# Antibody mutations at the surface of a bacterial STAS domain protein

Target, a bacterial STAS domain-containing protein: MFRVKQVRDVSVIDTEGELSRNNMHIFENILEHLSQSDCRNVVLNLGKLRHLDYRLVQRIVDRVIQFQCDGGDLKMANASMYIRQILQAMGVEEEMYGTVEEALLSFLQGEPSGELQ

Starting antibody Fv: VH: EVQLVESGGGVVQPGGSLRLSCAASGFTFSSYNMHWVRQAPGKGLEWVSVIYFLDGSTYYADSVKGRFSISRDDSKNSLYLQMNSLRTEDTALYYCAKEGLLKSRRYVAHGYLLDVWGQGTTVTVSS VL: QSVLTQPPSASGTPGQRVTISCSGSSSNIGANSVNWYQQLPGTAPKLLIYSYRVRPSGVPDRFSGSKSGTSASLAISGLQSEDEADYYCAALDDSLGLVFGGGTKLTVL

In silico complex, binder last:
């Protein structure tokens, strides 16, 4: 299940249950709608996510790249140890926020330039 | 320098078997998904198979499913393709390919992009 | 079966801009990103574009990519004779695994 809320100019997507091949299209449609609505800054709240299909991690990172190319960012926050371990096994390490509030604050403080572009 | 070198190609009759090998060097082989891609003479690229590093899962194109088996030996930095029940339409140049990394400013993850290819080994299936 | 469709050929003169289309479906380009490969005559393919528009190190900036819905496009500006090659789009398909387009033979006149 996915729920979207706004915190100023940041969209927060709450995820619950699982993210699998069966519902990935719902998640992708939400991101496409936000992109079309000129929402450039997104936080993916993983706090209630109980399972993540490891094969979908590359699709999530691809969407991060797309948001960054468009001048925004897609940030992950609040992952459980189990979900964090899946992400880390697929190459996503120490780049996650502990809480949604920390992720929101990072948009106010700016971020160092990456090697993308 | 990352290198992939295929071997084991040859001429075989329909219904025969052949085993291709790919020797990898210049990267941590055990940390990457590996693919076979083929190209029939004068034709385009056709994906054949992948083996995932994390759990050893394998996936195949419908055209080869049930006849081909991909495997890896991480201690030898080697990828294999066992080809059984070969058909004339399997005639192609077979490439070994390494799956590369998706890089964002913050996250790096394994992706389905093929960033390094071997030179290929030729398989000819004819009577 | 649903596969990626490319024009079989394209041509241009040096200095021109050429585009190569790639048409897919909701289960591949619509759900996943697109990569592009260049295959020079007699050589193995080389990754040209990933994430539909990102260039790996060493790829000239005259190569660019775009995506809209279930279609993608590769653009080559300032066309040069060394760009004469076969070009393939590729995407992960939710059911079929990795799929390639049929390829486009680019001729530089």
């Amino acid at each position: 299940m996915f729920r979207v809320k706004q915190v100023r100019d940041v969209s927060v997507i709450d995820t619950e249950g699982e993210l699998s091949r069966n519902n990935m299209h719902i998640f992708e449609n939400i991101l496409e709608h936000l992109s079309q609505s000129d929402c450039r800054n997104v936080v993916l709240n993983l706090g209630k996510l109980r399972h993540l299909d490891y094969r979908l991690v590359q699709r999530i990172v691809d969407r991060v790249i797309q948001f960054q190319c468009d001048g925004g960012d897609l940030k992950m926050a609040n992952a459980s140890m189990y979900i964090r371990q899946i992400l880390q096994a697929m190459g996503v390490e120490e780049e996650m926020y502990g809480t949604v509030e920390e992720a929101l604050l990072s948009f106010l403080q700016g971020e160092p330039s990456g090697e993308l572009q | 320098e990352v290198q992939l070198v295929e071997s084991g190609g040859g001429v075989v009759q329909p219904g025969g078997s052949l085993r291709l090998s790919c020797a990898a060097s210049g990267f941590t082989f055990s940390s990457y998904n590996m693919h076979w891609v083929r190209q029939a003479p004068g034709k385009g690229l056709e994906w054949v198979s992948v083996i995932y590093f994390l759990d050893g899962s394998t996936y195949y194109a419908d055209s080869v499913k049930g006849r081909f088996s991909i495997s890896r030996d991480d201690s030898k930095n080697s990828l294999y393709l066992q080809m059984n029940s070969l058909r004339t339409e399997d005639t192609a140049l077979y490439y070994c390919a390494k799956e590369g990394l998706l890089k964002s400013r913050r996250y790096v993850a394994h992706g389905y992009l093929l960033d390094v290819w071997g030179q290929g080994t030729t398989v000819t299936v004819s009577s | 079966q649903s596969v990626l469709t490319q024009p079989p050929s394209a041509s241009g003169t040096p200095g021109q801009r050429v585009t190569i289309s790639c048409s897919g479906s909701s289960s591949n380009i619509g759900a996943n990103s697109v990569n592009w490969y260049q295959q020079l005559p007699g050589t193995a393919p080389k990754l040209l574009i990933y994430s539909y528009r990102v260039r790996p190190s060493g790829v000239p900036d005259r190569f660019s990519g775009s995506k809209s819905g279930t279609s993608a496009s590769l653009a080559i500006s300032g066309l040069q004779s060394e760009d004469e090659a076969d070009y393939y789009c590729a995407a992960l398909d939710d059911s079929l695994g990795l799929v390639f387009g049929g390829g486009t033979k680019l001729t530089v006149l």

The site centred on a helical stretch of the target from Y54 to D70. It extended to A89 through E95, to strand residues D73, L74 and M76, and to loop residue R21. All structures and outcomes here were computed, and none was tested by experiment.

Numbering is sequential along each chain, with no antibody scheme. Antibody residues are marked heavy or light. Each trial was compared with the incumbent, the best design up to that point.

## Heavy loops at target Y54 to Q58

Trial 1 combined heavy Y52F + heavy Y112F + light V34A. Heavy Y52 lay against target Y54 and R55, heavy Y112 against target Q58, and light V34 had no lasting target contact. Predicted affinity was unchanged, and the starting design stayed. Both phenylalanines kept the packing, suggesting that neither hydroxyl contributed much.

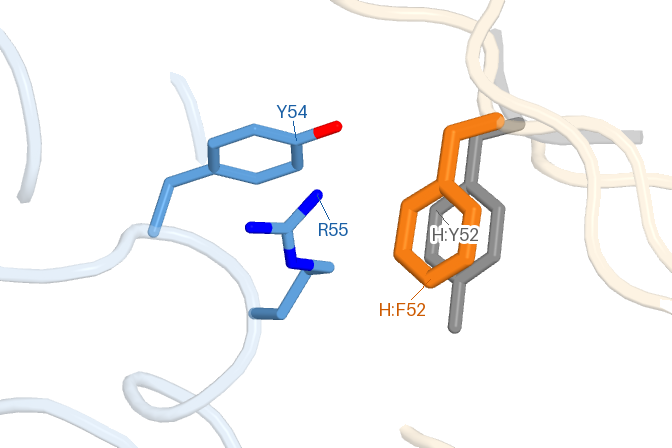
Heavy Y52F beside target Y54 and R55, with the old side chain gray, the new one orange and target residues blue. In every panel, a dashed line is a polar contact in that particular model; the text follows the consensus of the predictions, so the two can differ.

Trial 2, heavy Y112N, replaced the ring on target Q58 with a small amide. This was expected to make little difference and was not kept. Heavy N112 hydrogen-bonded to target Q58 through its backbone, perhaps offsetting the lost packing.

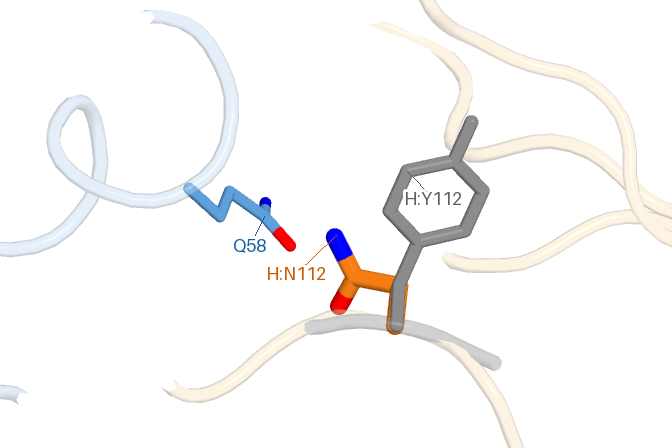
Heavy Y112N with target Q58.

## The rim at target Q66 to G72

Trial 3 paired heavy R105K + light R53H. Heavy R105 touched target Q68 and L116 and hydrogen-bonded to Q68 and the G72 backbone. Light R53 bonded to the target Q66 backbone, touched C69 and formed a salt bridge with D70. Predicted affinity was far lower, and the pair was discarded. No reliable pose emerged, so neither contacts nor blame could be assigned.

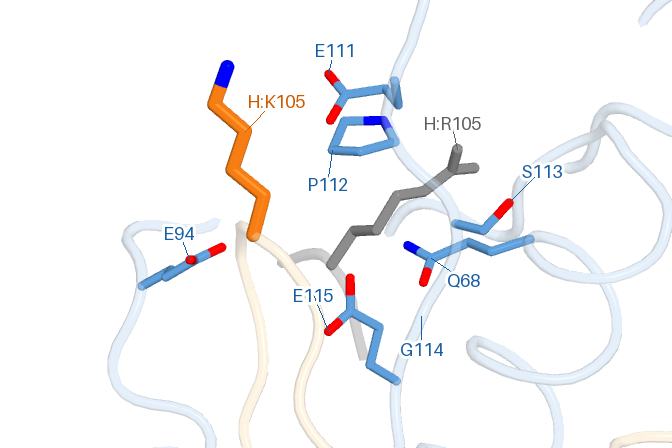
Heavy R105K with target Q68, E94 and E111 to E115.

Trial 4 changed only that light arginine, the partner of target D70, with light R53Y. Predicted affinity held level, and the incumbent stood. The tyrosine retained only the packing on target C69, while light K67 gained a hydrogen bond to target Q66 and light S51 reached target I65. The salt bridge therefore seemed replaceable.

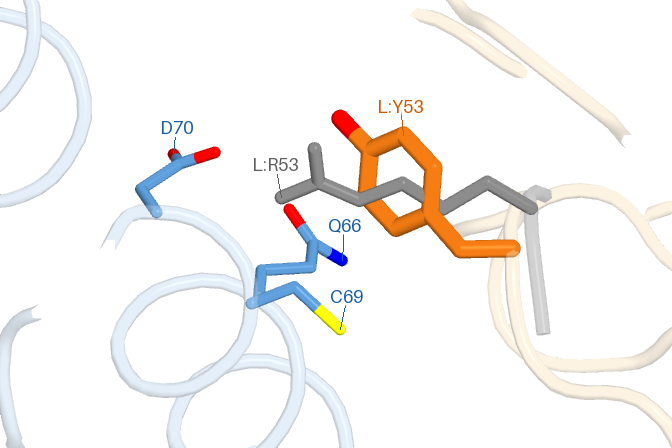
Light R53Y with target Q66, C69 and D70.

## Light and heavy loops along the target helix

In trial 5, the mutations were light S51E + light D94A. Light S51 hydrogen-bonded to target D62, while light D94 made a salt bridge with target R59 and a backbone hydrogen bond to R21. The pair was expected to reduce affinity sharply and was dropped. The complex could not be modelled with confidence. A carboxylate beside target D62 may have been repelled, and alanine could offer target R59 no polar partner, but these effects were not separated.

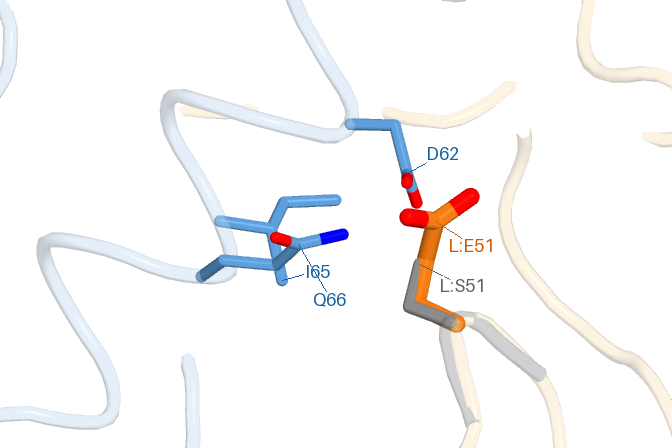
Light S51E with target D62, I65 and Q66, the variant overlaid on the earlier design's pose.

Light G30 only grazed target R63, and trial 6 tested light G30V. It was expected neither to help nor to hurt, so glycine stayed. The valine bonded to target R63 through its backbone, and its side chain apparently added little.

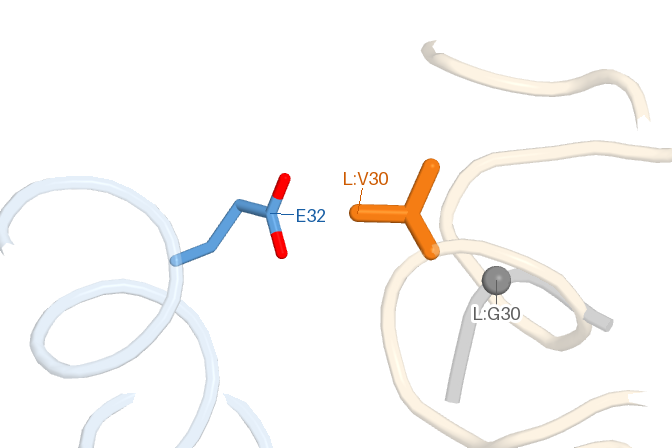
Light G30V with target E32.

Trial 7 introduced heavy D55Y + light Y52N. Heavy D55 touched and hydrogen-bonded to target Y54, and light Y52 rested on target Q66. With predicted affinity about the same, neither was retained. Heavy Y55 kept the packing but lost the bond, whereas light N52 and the light S51 backbone gained bonds to target Q66. Gains and losses may have cancelled.

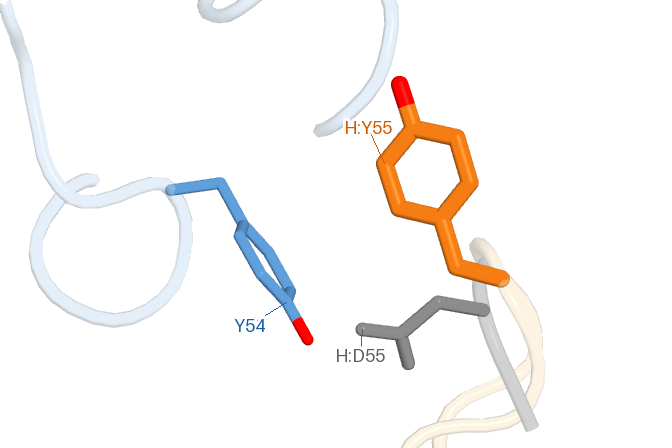
Heavy D55Y with target Y54.

## Heavy loops at the target strands and A89 to E95

Trial 8 brought together heavy L54F + heavy R106G + heavy V108T. Heavy L54 touched target Y54 and A89. Heavy R106 formed salt bridges with target D73 and E111 and lay against E95 and the like-charged K75. Heavy V108 paired backbone to backbone with target V92.

The combination was expected to enhance affinity and became the incumbent. Heavy F54 packed on target A89, and heavy G106 only brushed the target. Heavy T108 kept its backbone pairing and added a hydrogen bond to the target G91 backbone. Threonine supplies a hydroxyl in a valine-like shape, which plausibly suited this loop, although no single mutation could be credited.

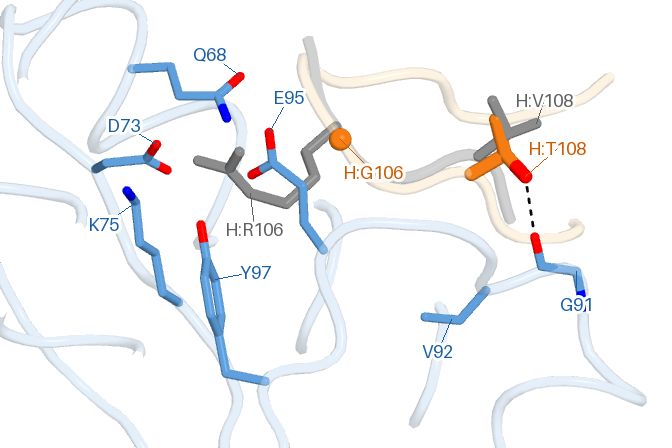
Heavy R106G + heavy V108T with target Q68, D73, K75, G91, V92, E95 and Y97.

Trial 9 shortened two tyrosines through heavy Y59A + heavy Y107V. Heavy Y59 hydrogen-bonded to target R55. Heavy Y107 nestled among target V61, V64, M76, V92 and E95, bonding to the M76 and E95 backbones. Predicted affinity fell, so both tyrosines stayed. Heavy A59 lost contact, though heavy S57 picked up a bond to target R55. Heavy V107 reached only target V61 and V64, making an underfilled hydrophobic pocket a likely cause.

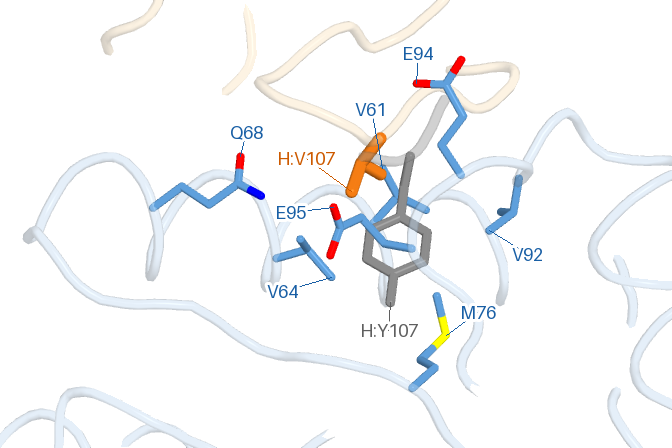
Heavy Y107V with target V61, V64, Q68, M76, V92, E94 and E95.

## Around target Q58 to R63

Trial 10 tested light N32P + light S95D. In the incumbent, light N32 skimmed target Q58 and R59, and light S95 had no steady partner. Predicted affinity was higher, and both mutations were carried forward. Light P32 packed against target D62 and R63, and heavy S57 gained a hydrogen bond to target Y54. Light D95 made no steady contact in this model. Proline may have stiffened its loop against the helix, and aspartate may have complemented nearby target arginines, but their shares were unresolved.

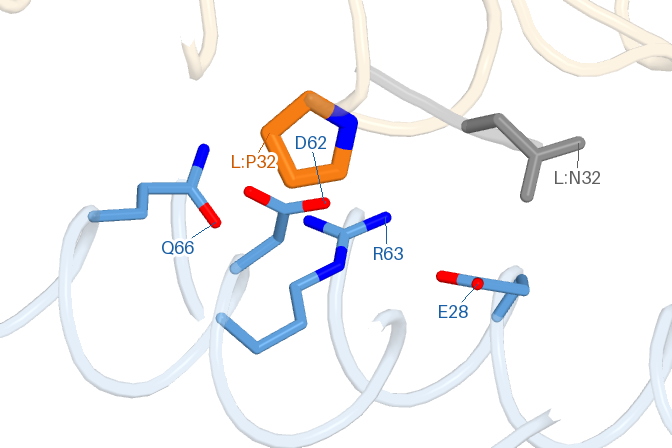
Light N32P with target E28, D62, R63 and Q66, the old binder overlaid on the new pose.

Trial 11 returned to the ring on target Q58 with heavy Y112T. This mutation was expected to help, and it joined the incumbent. Threonine hydrogen-bonded to target Q58 through both backbone and side chain. On the starting design, phenylalanine had only packed and asparagine had bonded only through its backbone, so the short, well-placed hydroxyl probably made the difference.

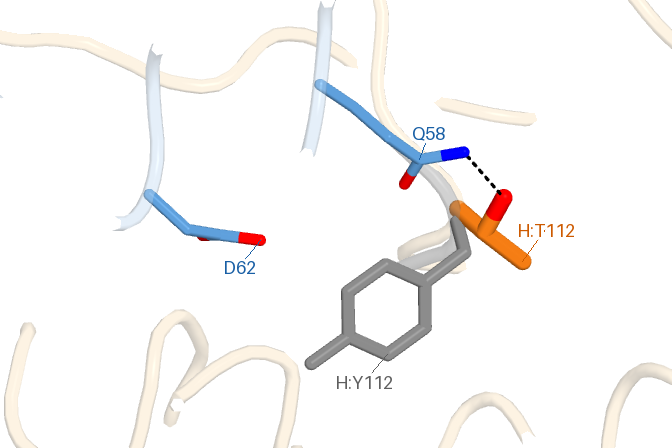
Heavy Y112T with target Q58 and D62.

## Opposite edges of the site

Trial 12 combined heavy Y52F + heavy R105K + heavy G106R. Heavy Y52 still lay on target Y54 and R55, and heavy G106 grazed target E94 and E95. Heavy R105 contacted target Q68, G72 and S113 and now formed a salt bridge with D73. Predicted affinity did not move appreciably, and the set was left behind.

Heavy F52 preserved the packing, and heavy K105 held only target Q68. The restored heavy R106 took over the bridge to target D73 and bonded to the L74 backbone. One arginine seemed able to cover for the other, which also cautioned against crediting trial 8 to the glycine.

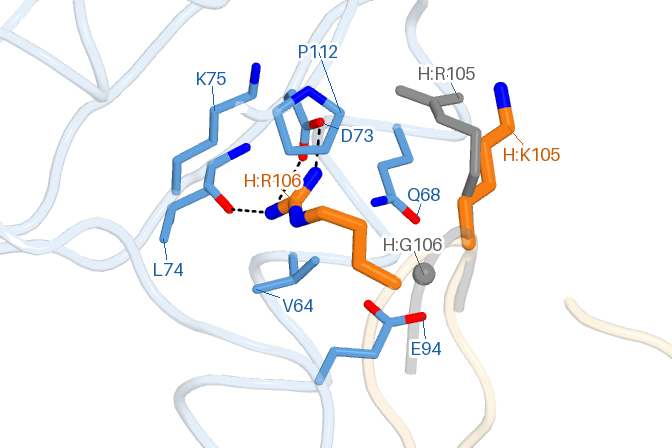
Heavy G106R + heavy R105K with target V64, Q68, D73, L74, K75, E94 and P112.

Trial 13 paired heavy Y52I + light D94E, altering the ring on target Y54 and R55 and the aspartate that engaged target R21 and R59. The pair was expected to hurt and was rejected. Heavy I52 no longer touched target R55. Light E94 kept its backbone bond to target R21 but lost the R59 salt bridge despite having the same charge. Side-chain shape and length probably mattered, at one position or both.

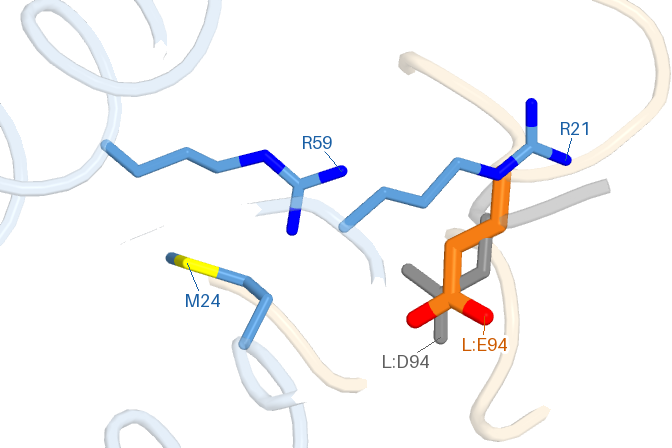
Light D94E with target R21, M24 and R59.

Trial 14, light D94N, removed the charge facing target R59 while preserving side-chain length. No real change in affinity was expected, and aspartate remained. Asparagine kept the backbone bond to target R21 and hydrogen-bonded to R59. A polar group at the proper distance thus seemed more important than charge.

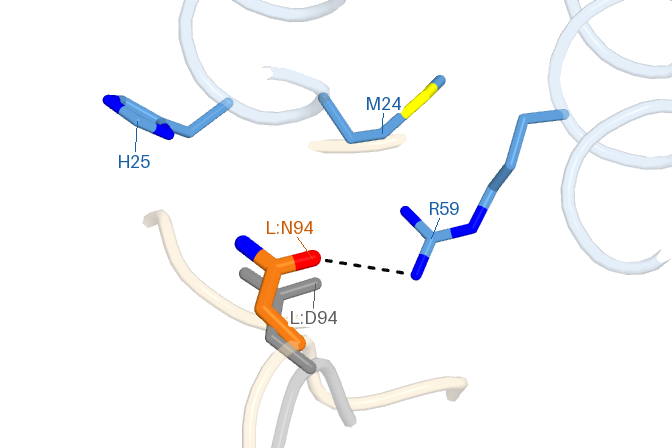
Light D94N with target M24, H25 and R59.

## Packing at target D62 to Q66 and M90

Trial 15 made heavy S104M + light P32E + light Y52S. Heavy S104 touched target I65, light P32 sat against target D62 and R63, and light Y52 made a glancing contact with target Q66. Predicted affinity dropped steeply, and the incumbent was kept.

Heavy M104 spread across target I65, Q68 and C69, light E32 formed a salt bridge with target R59, and light S52 lost contact. Meanwhile heavy Y107 lost target M76 and V92, and heavy L102 lost target D62. The new contacts may have come at the price of unseating heavy CDR3, though the responsible mutation was not isolated.

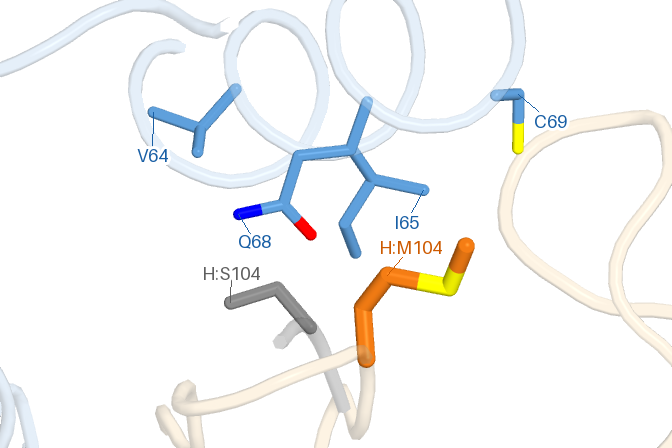
Heavy S104M with target V64, I65, Q68 and C69.

Trial 16 tried heavy F53L + light A31V. Heavy F53 rested on target M90, while light A31 brushed target E28, R59 and R63. These mutations were expected to reduce affinity and were not adopted. Neither new residue made steady contact, and light P32 lost target D62. Leucine may have been too short to reach the methionine, or valine may have disturbed the neighbouring proline.

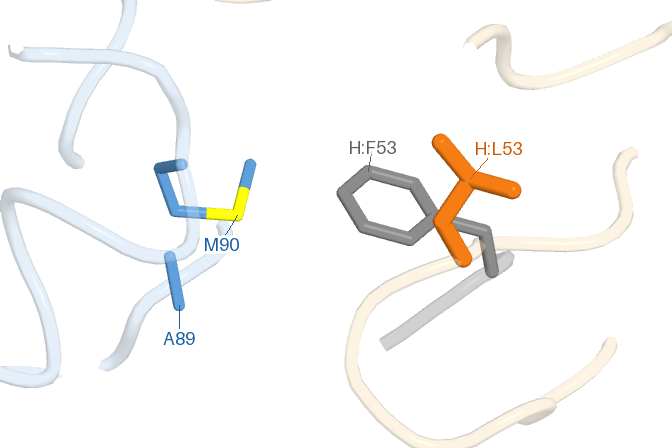
Heavy F53L with target A89 and M90.

## The whole interface

The best design was the one from trial 11, carrying heavy L54F + R106G + V108T + Y112T and light N32P + S95D. Its predicted affinity was far higher than at the start, and its interface was modelled with confidence. In that final model, heavy F54 packed on target Y54, A89 and M90, and light D95 formed a salt bridge with target R21.

Its sequence: VH: EVQLVESGGGVVQPGGSLRLSCAASGFTFSSYNMHWVRQAPGKGLEWVSVIYFFDGSTYYADSVKGRFSISRDDSKNSLYLQMNSLRTEDTALYYCAKEGLLKSRGYTAHGTLLDVWGQGTTVTVSS VL: QSVLTQPPSASGTPGQRVTISCSGSSSNIGAPSVNWYQQLPGTAPKLLIYSYRVRPSGVPDRFSGSKSGTSASLAISGLQSEDEADYYCAALDDDLGLVFGGGTKLTVL

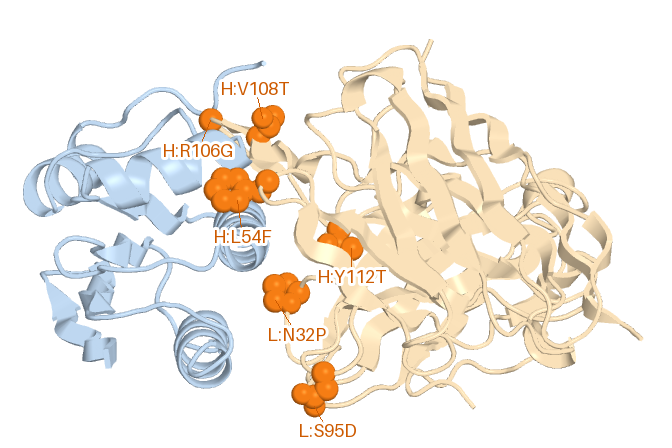
The final complex, with the target pale blue, the binder pale orange and side chains that differ from the start as orange spheres.

The predictions favored aromatic side chains on the target's hydrophobic patches: heavy Y107 among target V64, M76 and V92, heavy F53 and F54 around target A89 and M90, and tyrosine or phenylalanine at heavy 52 against target Y54 and R55. Along the helix they favored compact residues: heavy T112 bonding to target Q58, light P32 and S51 at target D62, and aspartate or asparagine at light 94 facing target R59. The clearest single preference was heavy T112, since most others came from grouped mutations.

At the rim, the models accepted an arginine at either heavy 105 or 106 as the partner of target D73, and did not require the salt bridge to target D70. Changes to avoid, each seen only in combinations with lower predicted affinity, were trading the aromatic rings at heavy 52, 53 or 107 for aliphatic side chains, placing glutamate at light 32 or 51, adding bulk at heavy 104, and putting light 94 out of reach of target R59.